The starting design is a 68-residue minibinder with three helices, set against a mostly helical surface of a bacterial DUF4296 domain-containing protein. Every structure here is modelled, so each effect on binding is a prediction rather than a measurement.

Target sequence: MKSLHLLALPLITLTLCFANIETYGQEPEKSPEQMASEQADRLQRDLKLADHQLFFVDSVLQYNFVGMRREMEEMRKAGLQTRESYVASQKRWGQKTEEAFEKILDSDQFIRYLKISGRYRDYKKRKGIK

Starting design: NLTIEELNEKMAAKLLAKVRTEIEETGLSVEEVLERVAKTLKEFFPDYGKPYDDTAEEIFRSVKRTLL

Modelled complex:
């Protein structure tokens, strides 16, 4: 049976990547590069990405996962890593990803991305769409 | 889990597929298509760091070796 849990797997995986940063004290099981590659492959299937889109999607994810990992490590070293700073960091990097995907994806793919990633309600608020 | 080299090979394969398709559609040279890709990447990451630049350079070099 195909169910809502299949649509939630990409969202859960993305959340776990950032949650691992919040609980950081030891090395994560997967590098940001590995997590980006896996997420890009899932989005290829879920959004039916064309070849020209797939490379850019993977590149955006890798850049942003690596960037967020570095930001959280710098916060940890400075004694600034809190739940609040983690959530703020996750929001900033998620916004960067969303903005790039809006340029890479066609409108149907982008709306589907927003829905499977749990960002659609917030996007509508930010754009003033009721 | 994959090594960094294996992940770079996967990225190179994705870039290769894009480059082949664009050459077929436009008739541009390999170098022209890669320059367009580099321009697009800079639009997405206007403030990206040097470590990603080195990785991207290696991936582009790999694709050039394959096609040239």

The binder's first helix offers Lys10 and Lys14 to the target's acidic Asp41, with Lys14 also reaching target Asp58. Its second helix lays Val37, Thr40, Leu41 and Phe44 across a hydrophobic patch around target Phe55 and Phe56. The following loop and the start of the third helix meet target Tyr63. Each trial mutates the best design so far, called the reference, and is judged against it.

Q: What happens with phenylalanine in place of Leu2 and isoleucine in place of Phe45? Both sit in loops: Leu2's backbone hydrogen-bonds to target Gln34, and Phe45 rests on target Ser59, Val60 and Tyr63.

A: Predicted binding is weaker, so the starting design stays. Both positions keep their partners, but the first helix loses contacts with target Glu33, Gln34 and Ser37. The trouble may lie near the binder's N-terminus, though neither mutation is tested alone.

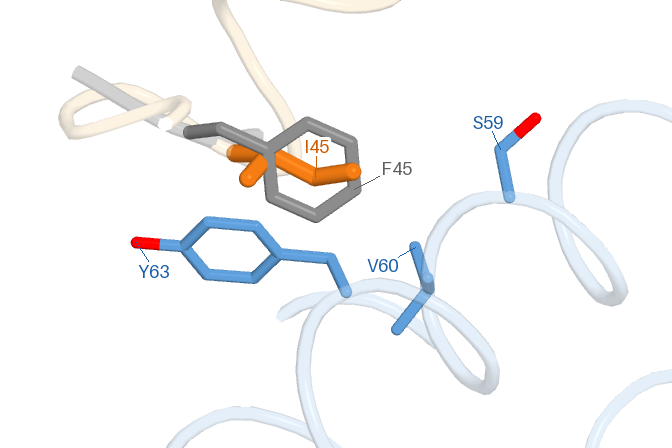
Isoleucine (orange) in place of Phe45 (gray), with target Ser59, Val60 and Tyr63 in blue. In every panel, a dashed line is a polar contact in that particular model; the description keeps to bonds found in a majority of the models.

Q: What about glutamine in place of Ile4 and valine in place of Ala56? Ile4, in the first helix, touches target Glu33; Ala56, in the third, has no lasting target contact.

A: The pair is predicted to be helpful and enters the reference. Gln4 only grazes the target, and Val56 stays off it. Glutamine may suit an exposed edge better than isoleucine, but the contacts offer no clear explanation.

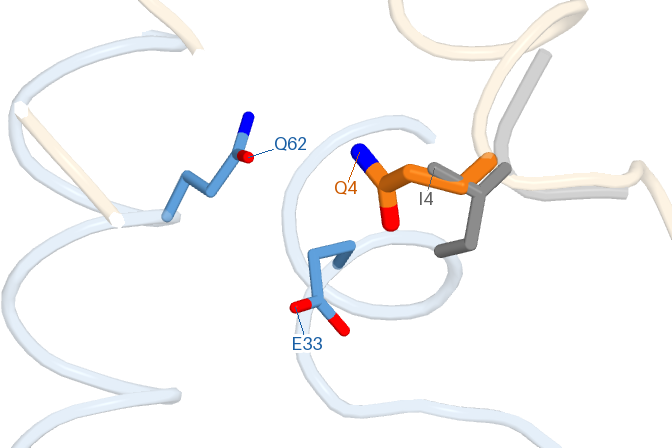
Glutamine in place of Ile4, near target Glu33 and Gln62.

Q: How does the design fare with lysine in place of Phe44 and glutamate in place of Lys64? Phe44 nestles among target Phe56, Val60, Ala100, Lys103 and Ile104, while Lys64, in the third helix, is off the interface.

A: The predicted effect is negative, and the reference stands. Lys44 makes only a backbone hydrogen bond to target Lys103, and the binder's Phe45 shifts away from target Ser59 and Tyr63. A charged side chain probably cannot settle into the greasy site that the ring filled.

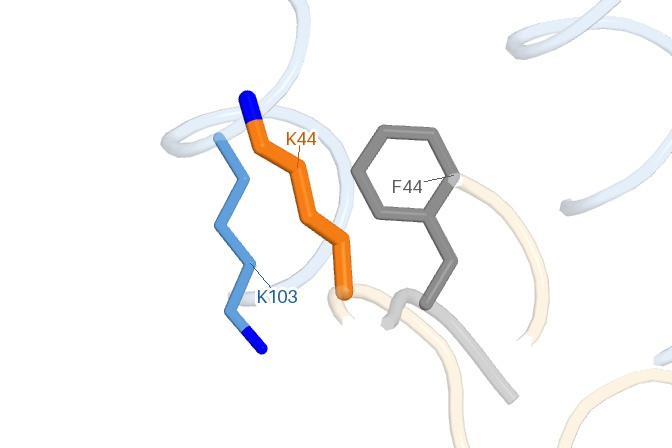
Lysine in place of Phe44 beside target Lys103, with the old binder overlaid on the new pose.

Q: What follows from asparagine in place of Lys10 and methionine in place of Val37? Lys10 hydrogen-bonds to target Ser37 and forms a salt bridge with target Asp41; Val37 touches target Phe55 and Phe56.

A: This variant is predicted to bind far more weakly and is dropped. Asn10 has no steady partner, and Met37 keeps only target Phe55. Asparagine lacks lysine's reach and charge, and methionine may fit less neatly than compact valine, so either could be responsible.

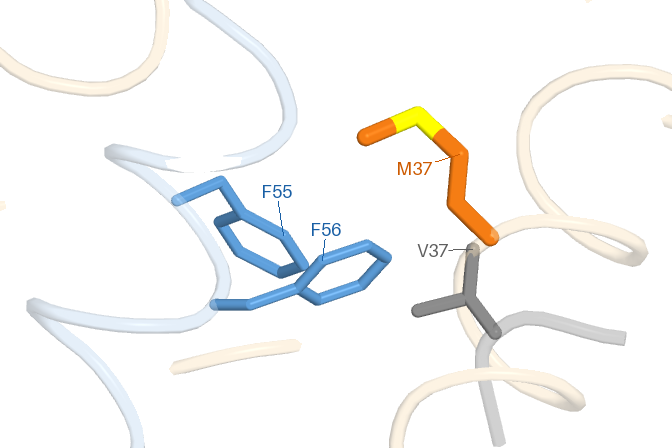
Methionine in place of Val37, with target Phe55 and Phe56.

Q: What of asparagine in place of Lys14 and leucine in place of Phe44? Lys14 pairs with target Asp41 and Asp58 and lies against target Leu54 and Phe55; Phe44 fills the site between target Phe56 and Ile104.

A: The mutations are expected to enhance affinity, and both carry forward. Leu44 keeps all the ring's partners, and the backbone of binder Glu43 gains a hydrogen bond to target Lys103. Asn14 retains only target Leu54, so a good leucine fit may outweigh the lost salt bridges.

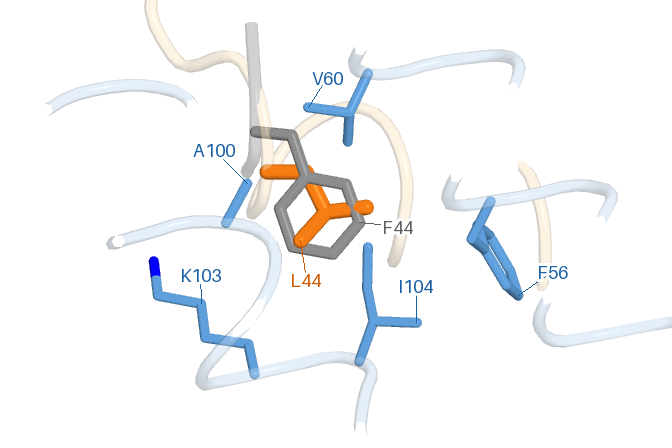
Leucine in place of Phe44, among target Phe56, Val60, Ala100, Lys103 and Ile104.

Q: How about histidine in place of Met11 and lysine in place of Asn14? In the first helix, Met11 touches target Phe55, Asp58 and Ser59, and Asn14 touches target Leu54.

A: The pair is predicted to be harmless but no improvement, so the reference stays. His11 adds hydrogen bonds to target Ser59 and Gln62, and Lys14 recovers its salt bridges, while binder Glu43 loses its hydrogen bond. The new polar contacts may only repay the cost of shedding water.

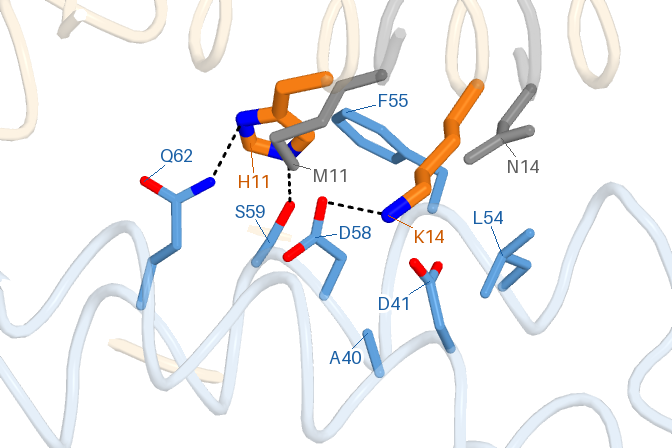
Histidine in place of Met11 and lysine in place of Asn14, near target Asp41, Asp58, Ser59 and Gln62.

Q: And arginine in place of Met11, again with lysine in place of Asn14? The old residues cover the same stretch, from target Leu54 to Ser59.

A: Predicted binding is stronger, making this the reference. Arg11 and Lys14 both form salt bridges with target Asp58, and Arg11 also hydrogen-bonds to target Ser59 and lies along target Phe55 and Gln62. Only position 11 differs from the previous trial, so arginine earns the credit over histidine, probably through its reach and dependable positive charge.

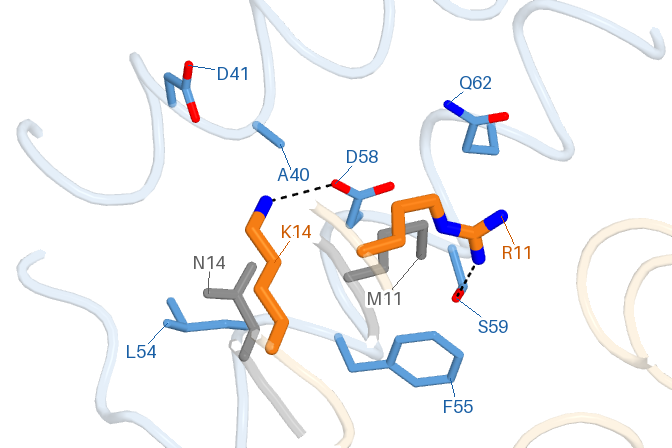
Arginine in place of Met11 and lysine in place of Asn14, near target Phe55, Asp58, Ser59 and Gln62.

Q: What comes of isoleucine in place of Thr40 and lysine in place of Leu44? Both old residues touch target Phe56, and Leu44 also reaches target Ala100, Lys103 and Ile104.

A: The pair is expected to reduce affinity sharply and is set aside. Ile40 still meets target Phe56, but Lys44 keeps only target Lys103. As before, the likely problem is a positive charge in a hydrophobic site, next to another lysine.

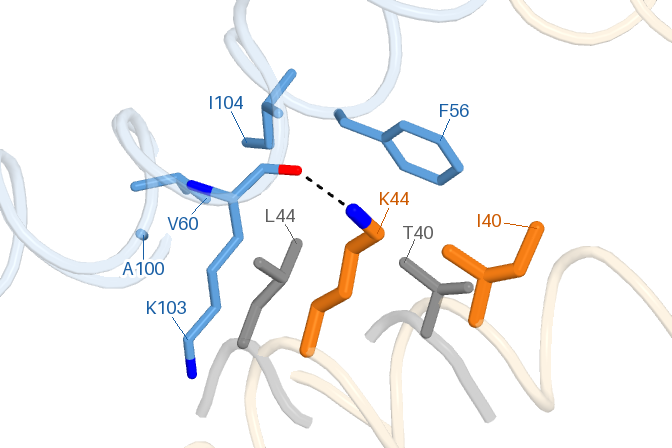
Isoleucine in place of Thr40 and lysine in place of Leu44, with target Phe56, Lys103 and Ile104.

Q: What changes with methionine in place of Leu15 and phenylalanine in place of Lys18? From the first helix, Leu15 leans on target Phe55, and Lys18 on target His52 and Phe56.

A: Predicted binding is about the same, and the reference is kept. Each new residue touches what its predecessor did. This suggests that position 18 contributes mainly nonpolar surface, which either a lysine's stem or a ring can supply.

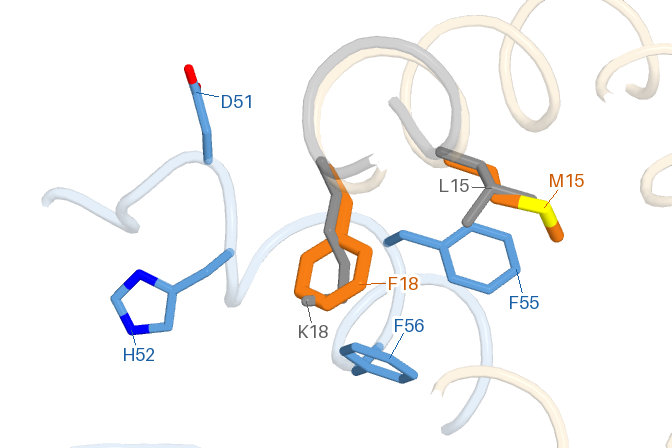
Methionine in place of Leu15 and phenylalanine in place of Lys18, with target His52, Phe55 and Phe56.

Q: What about leucine in place of Asn1 and histidine in place of Leu7? Asn1, at the binder's tip, touches target Gln34; Leu7, in the first helix, sits against target Glu33 and Gln34.

A: The predicted effect is strongly negative, so neither is kept. Leu1 merely brushes target Glu38, and His7 moves to target Ser37. Binder Leu2 and Lys10 lose their hydrogen bonds, suggesting that this end of the binder slips from its seat.

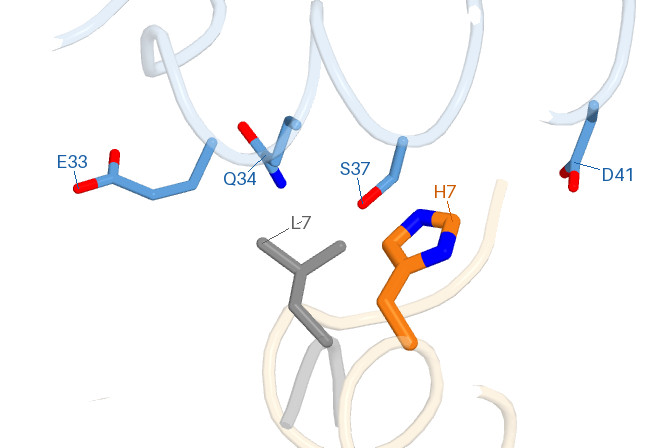
Histidine in place of Leu7, with target Glu33, Gln34, Ser37 and Asp41.

Q: How do tyrosine in place of Leu2 and methionine in place of Val37 perform? Leu2 meets target Gln34 through its backbone, and Val37 spans target Phe55 and Phe56.

A: They are predicted to be very harmful, and the reference holds. Tyr2 preserves the backbone bond, but Met37 touches only target Phe56. Both trials with Met37 lose one ring contact there and fare badly, which points to a preference for valine without isolating it.

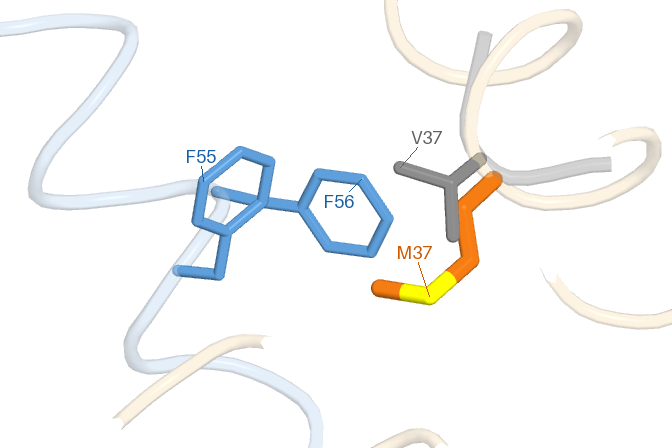
Methionine in place of Val37, beside target Phe55 and Phe56.

Q: What happens with isoleucine in place of Phe45 and proline in place of Tyr48? Both loop residues touch target Tyr63, and Phe45 also meets target Ser59 and Val60.

A: The variant is predicted to bind more tightly and becomes the reference. Both new residues keep target Tyr63, binder Leu44 joins Ile45 on target Val60, and binder Tyr52 hydrogen-bonds to the backbone of target Ser59. Proline may steady the loop. Ile45 also appears in the first trial's rejected pair, so its company evidently matters.

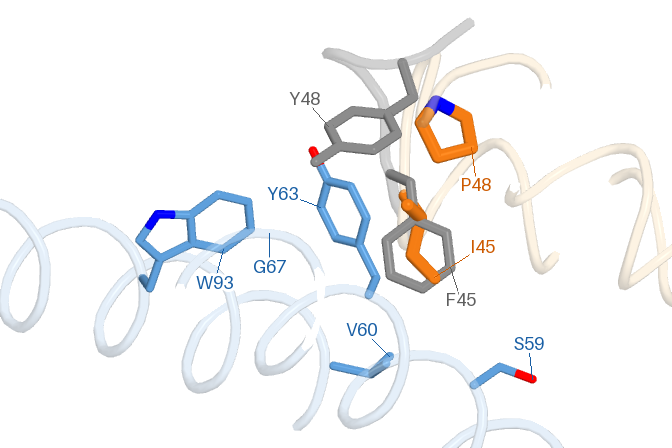
Isoleucine in place of Phe45 and proline in place of Tyr48, near target Ser59, Val60 and Tyr63.

Q: What of glycine in place of Pro48 and phenylalanine in place of Tyr52? Both old residues rest on target Tyr63, and Tyr52, in the third helix, bonds to target Ser59.

A: The predicted effect is neutral, leaving the reference as it is. Gly48 hardly reaches the target, and Phe52 trades the hydrogen bond for packing. Binder Asp47 gains polar contacts with target Tyr63 and Lys96, which may compensate. Neither proline's stiffness nor tyrosine's hydroxyl seems essential.

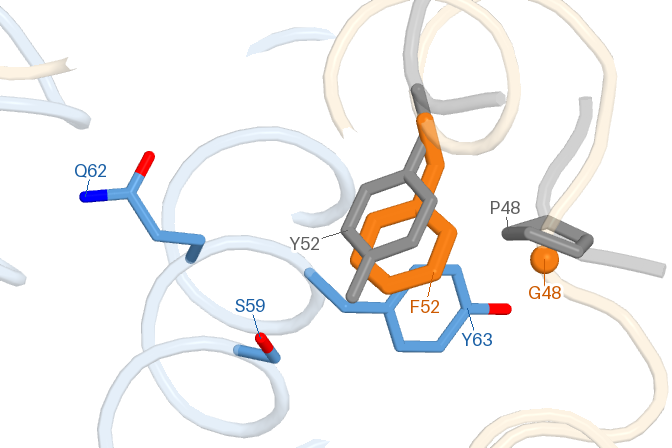
Glycine in place of Pro48 and phenylalanine in place of Tyr52, with target Ser59, Gln62 and Tyr63.

Q: How about tyrosine in place of Leu7 and tryptophan in place of Leu15? Leu7 contacts target Glu33 and Gln34, and Leu15 contacts target Phe55.

A: Predicted binding is much weaker, and both are discarded. Tyr7 touches more of the target and hydrogen-bonds to the backbone of its Glu33, while Trp15 stays on target Phe55. However, binder Lys10 loses target Ser37 and Asp41, perhaps crowded out by the tyrosine.

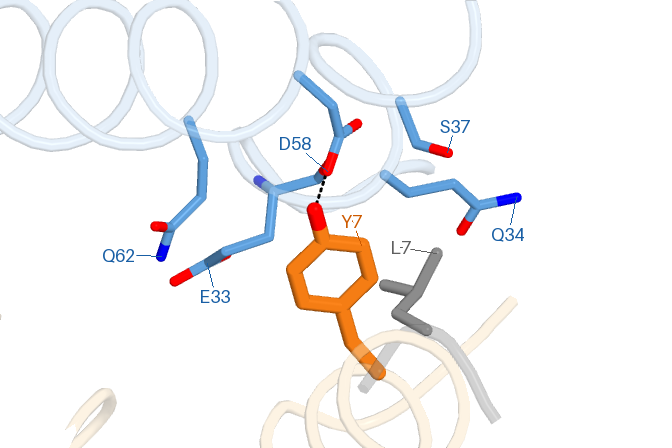
Tyrosine in place of Leu7, near target Glu33, Gln34, Ser37 and Gln62.

Q: What follows from phenylalanine in place of Glu43 and glutamate in place of Leu44? Glu43's backbone bonds to target Lys103, and Leu44 occupies the hydrophobic site beside it.

A: The pair is expected to reduce affinity greatly and is not kept. The binder cannot be placed reliably, so its new contacts are unknown. The cost of burying a charge at position 44 is a plausible cause, in line with the lysine trials there.

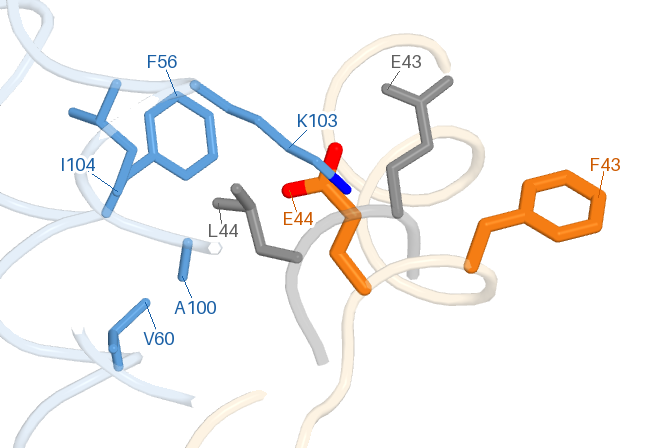
Phenylalanine in place of Glu43 and glutamate in place of Leu44, overlaid on the reference's pose near target Phe56, Lys103 and Ile104.

Q: What about phenylalanine in place of Leu44 and tyrosine in place of Pro48, both starting residues? Leu44 touches target Phe56, Val60, Ala100, Lys103 and Ile104; Pro48 touches target Tyr63.

A: Predicted binding is essentially unchanged, so the reference remains. Phe44 keeps target Phe56, Lys103 and Ile104, and Tyr48 meets target Ser59 and Tyr63. Aromatic rings appear acceptable here, which cautions against crediting the earlier gains to Leu44 or Pro48 alone.

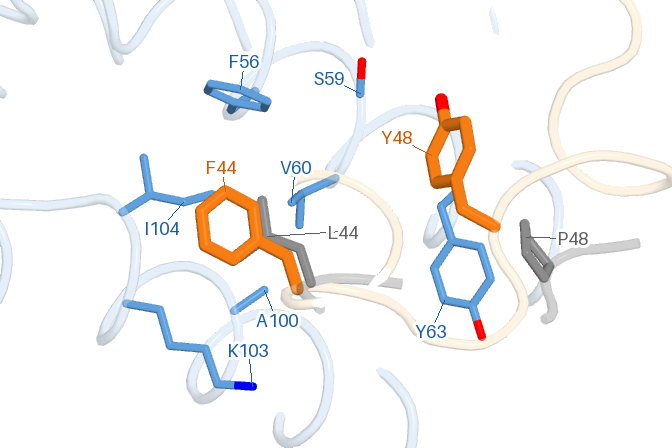
Phenylalanine in place of Leu44 and tyrosine in place of Pro48, with target Phe56, Tyr63 and Ile104.

Q: What comes of valine in place of Leu2 and alanine in place of Lys14? Leu2's backbone bonds to target Gln34; Lys14 lies on target Leu54 and Phe55 and pairs with target Asp58.

A: This variant is predicted to bind more weakly and is dropped. Val2 touches target Gln34 without the hydrogen bond, and both Ala14 and binder Arg11 lack a salt bridge to target Asp58. That unpaired charge may matter, although an earlier reference manages with Asn14 and Met11.

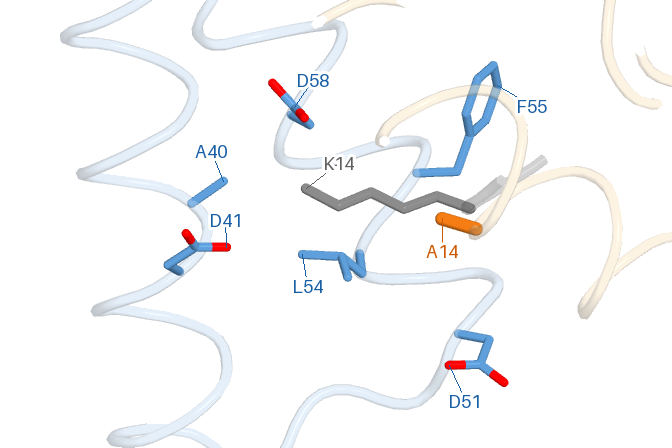
Alanine in place of Lys14, near target Leu54, Phe55 and Asp58.

The best design overall comes from the twelfth trial and is predicted to bind far more tightly than the start. It carries Gln4, Arg11, Leu44, Ile45, Pro48 and Val56.

Final design: NLTQEELNEKRAAKLLAKVRTEIEETGLSVEEVLERVAKTLKELIPDPGKPYDDTVEEIFRSVKRTLL

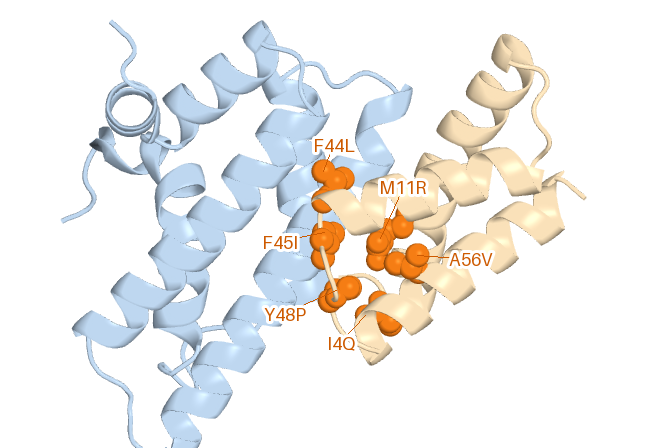
The final complex, with the target pale blue, the binder pale orange and side chains that differ from the start as orange spheres.

What does this target want? The predictions favor long, positive side chains at binder positions 10, 11 and 14, facing target Asp41 and Asp58, with arginine over histidine at 11 the most clearly isolated preference. They also favor hydrophobic cover for target Phe55, Phe56 and Val60: compact valine at 37, the untested Leu41 beside it, and leucine or phenylalanine at 44. Binder positions 45, 48 and 52 gather around target Tyr63 and, like position 18, accept some variety.

Because the mutations come in pairs, the warnings are inferences. The predictions favor avoiding a charge of either sign at 44, methionine at 37, polar rings in place of Leu7, and changes that pull the binder's Lys10 away from target Ser37 and Asp41.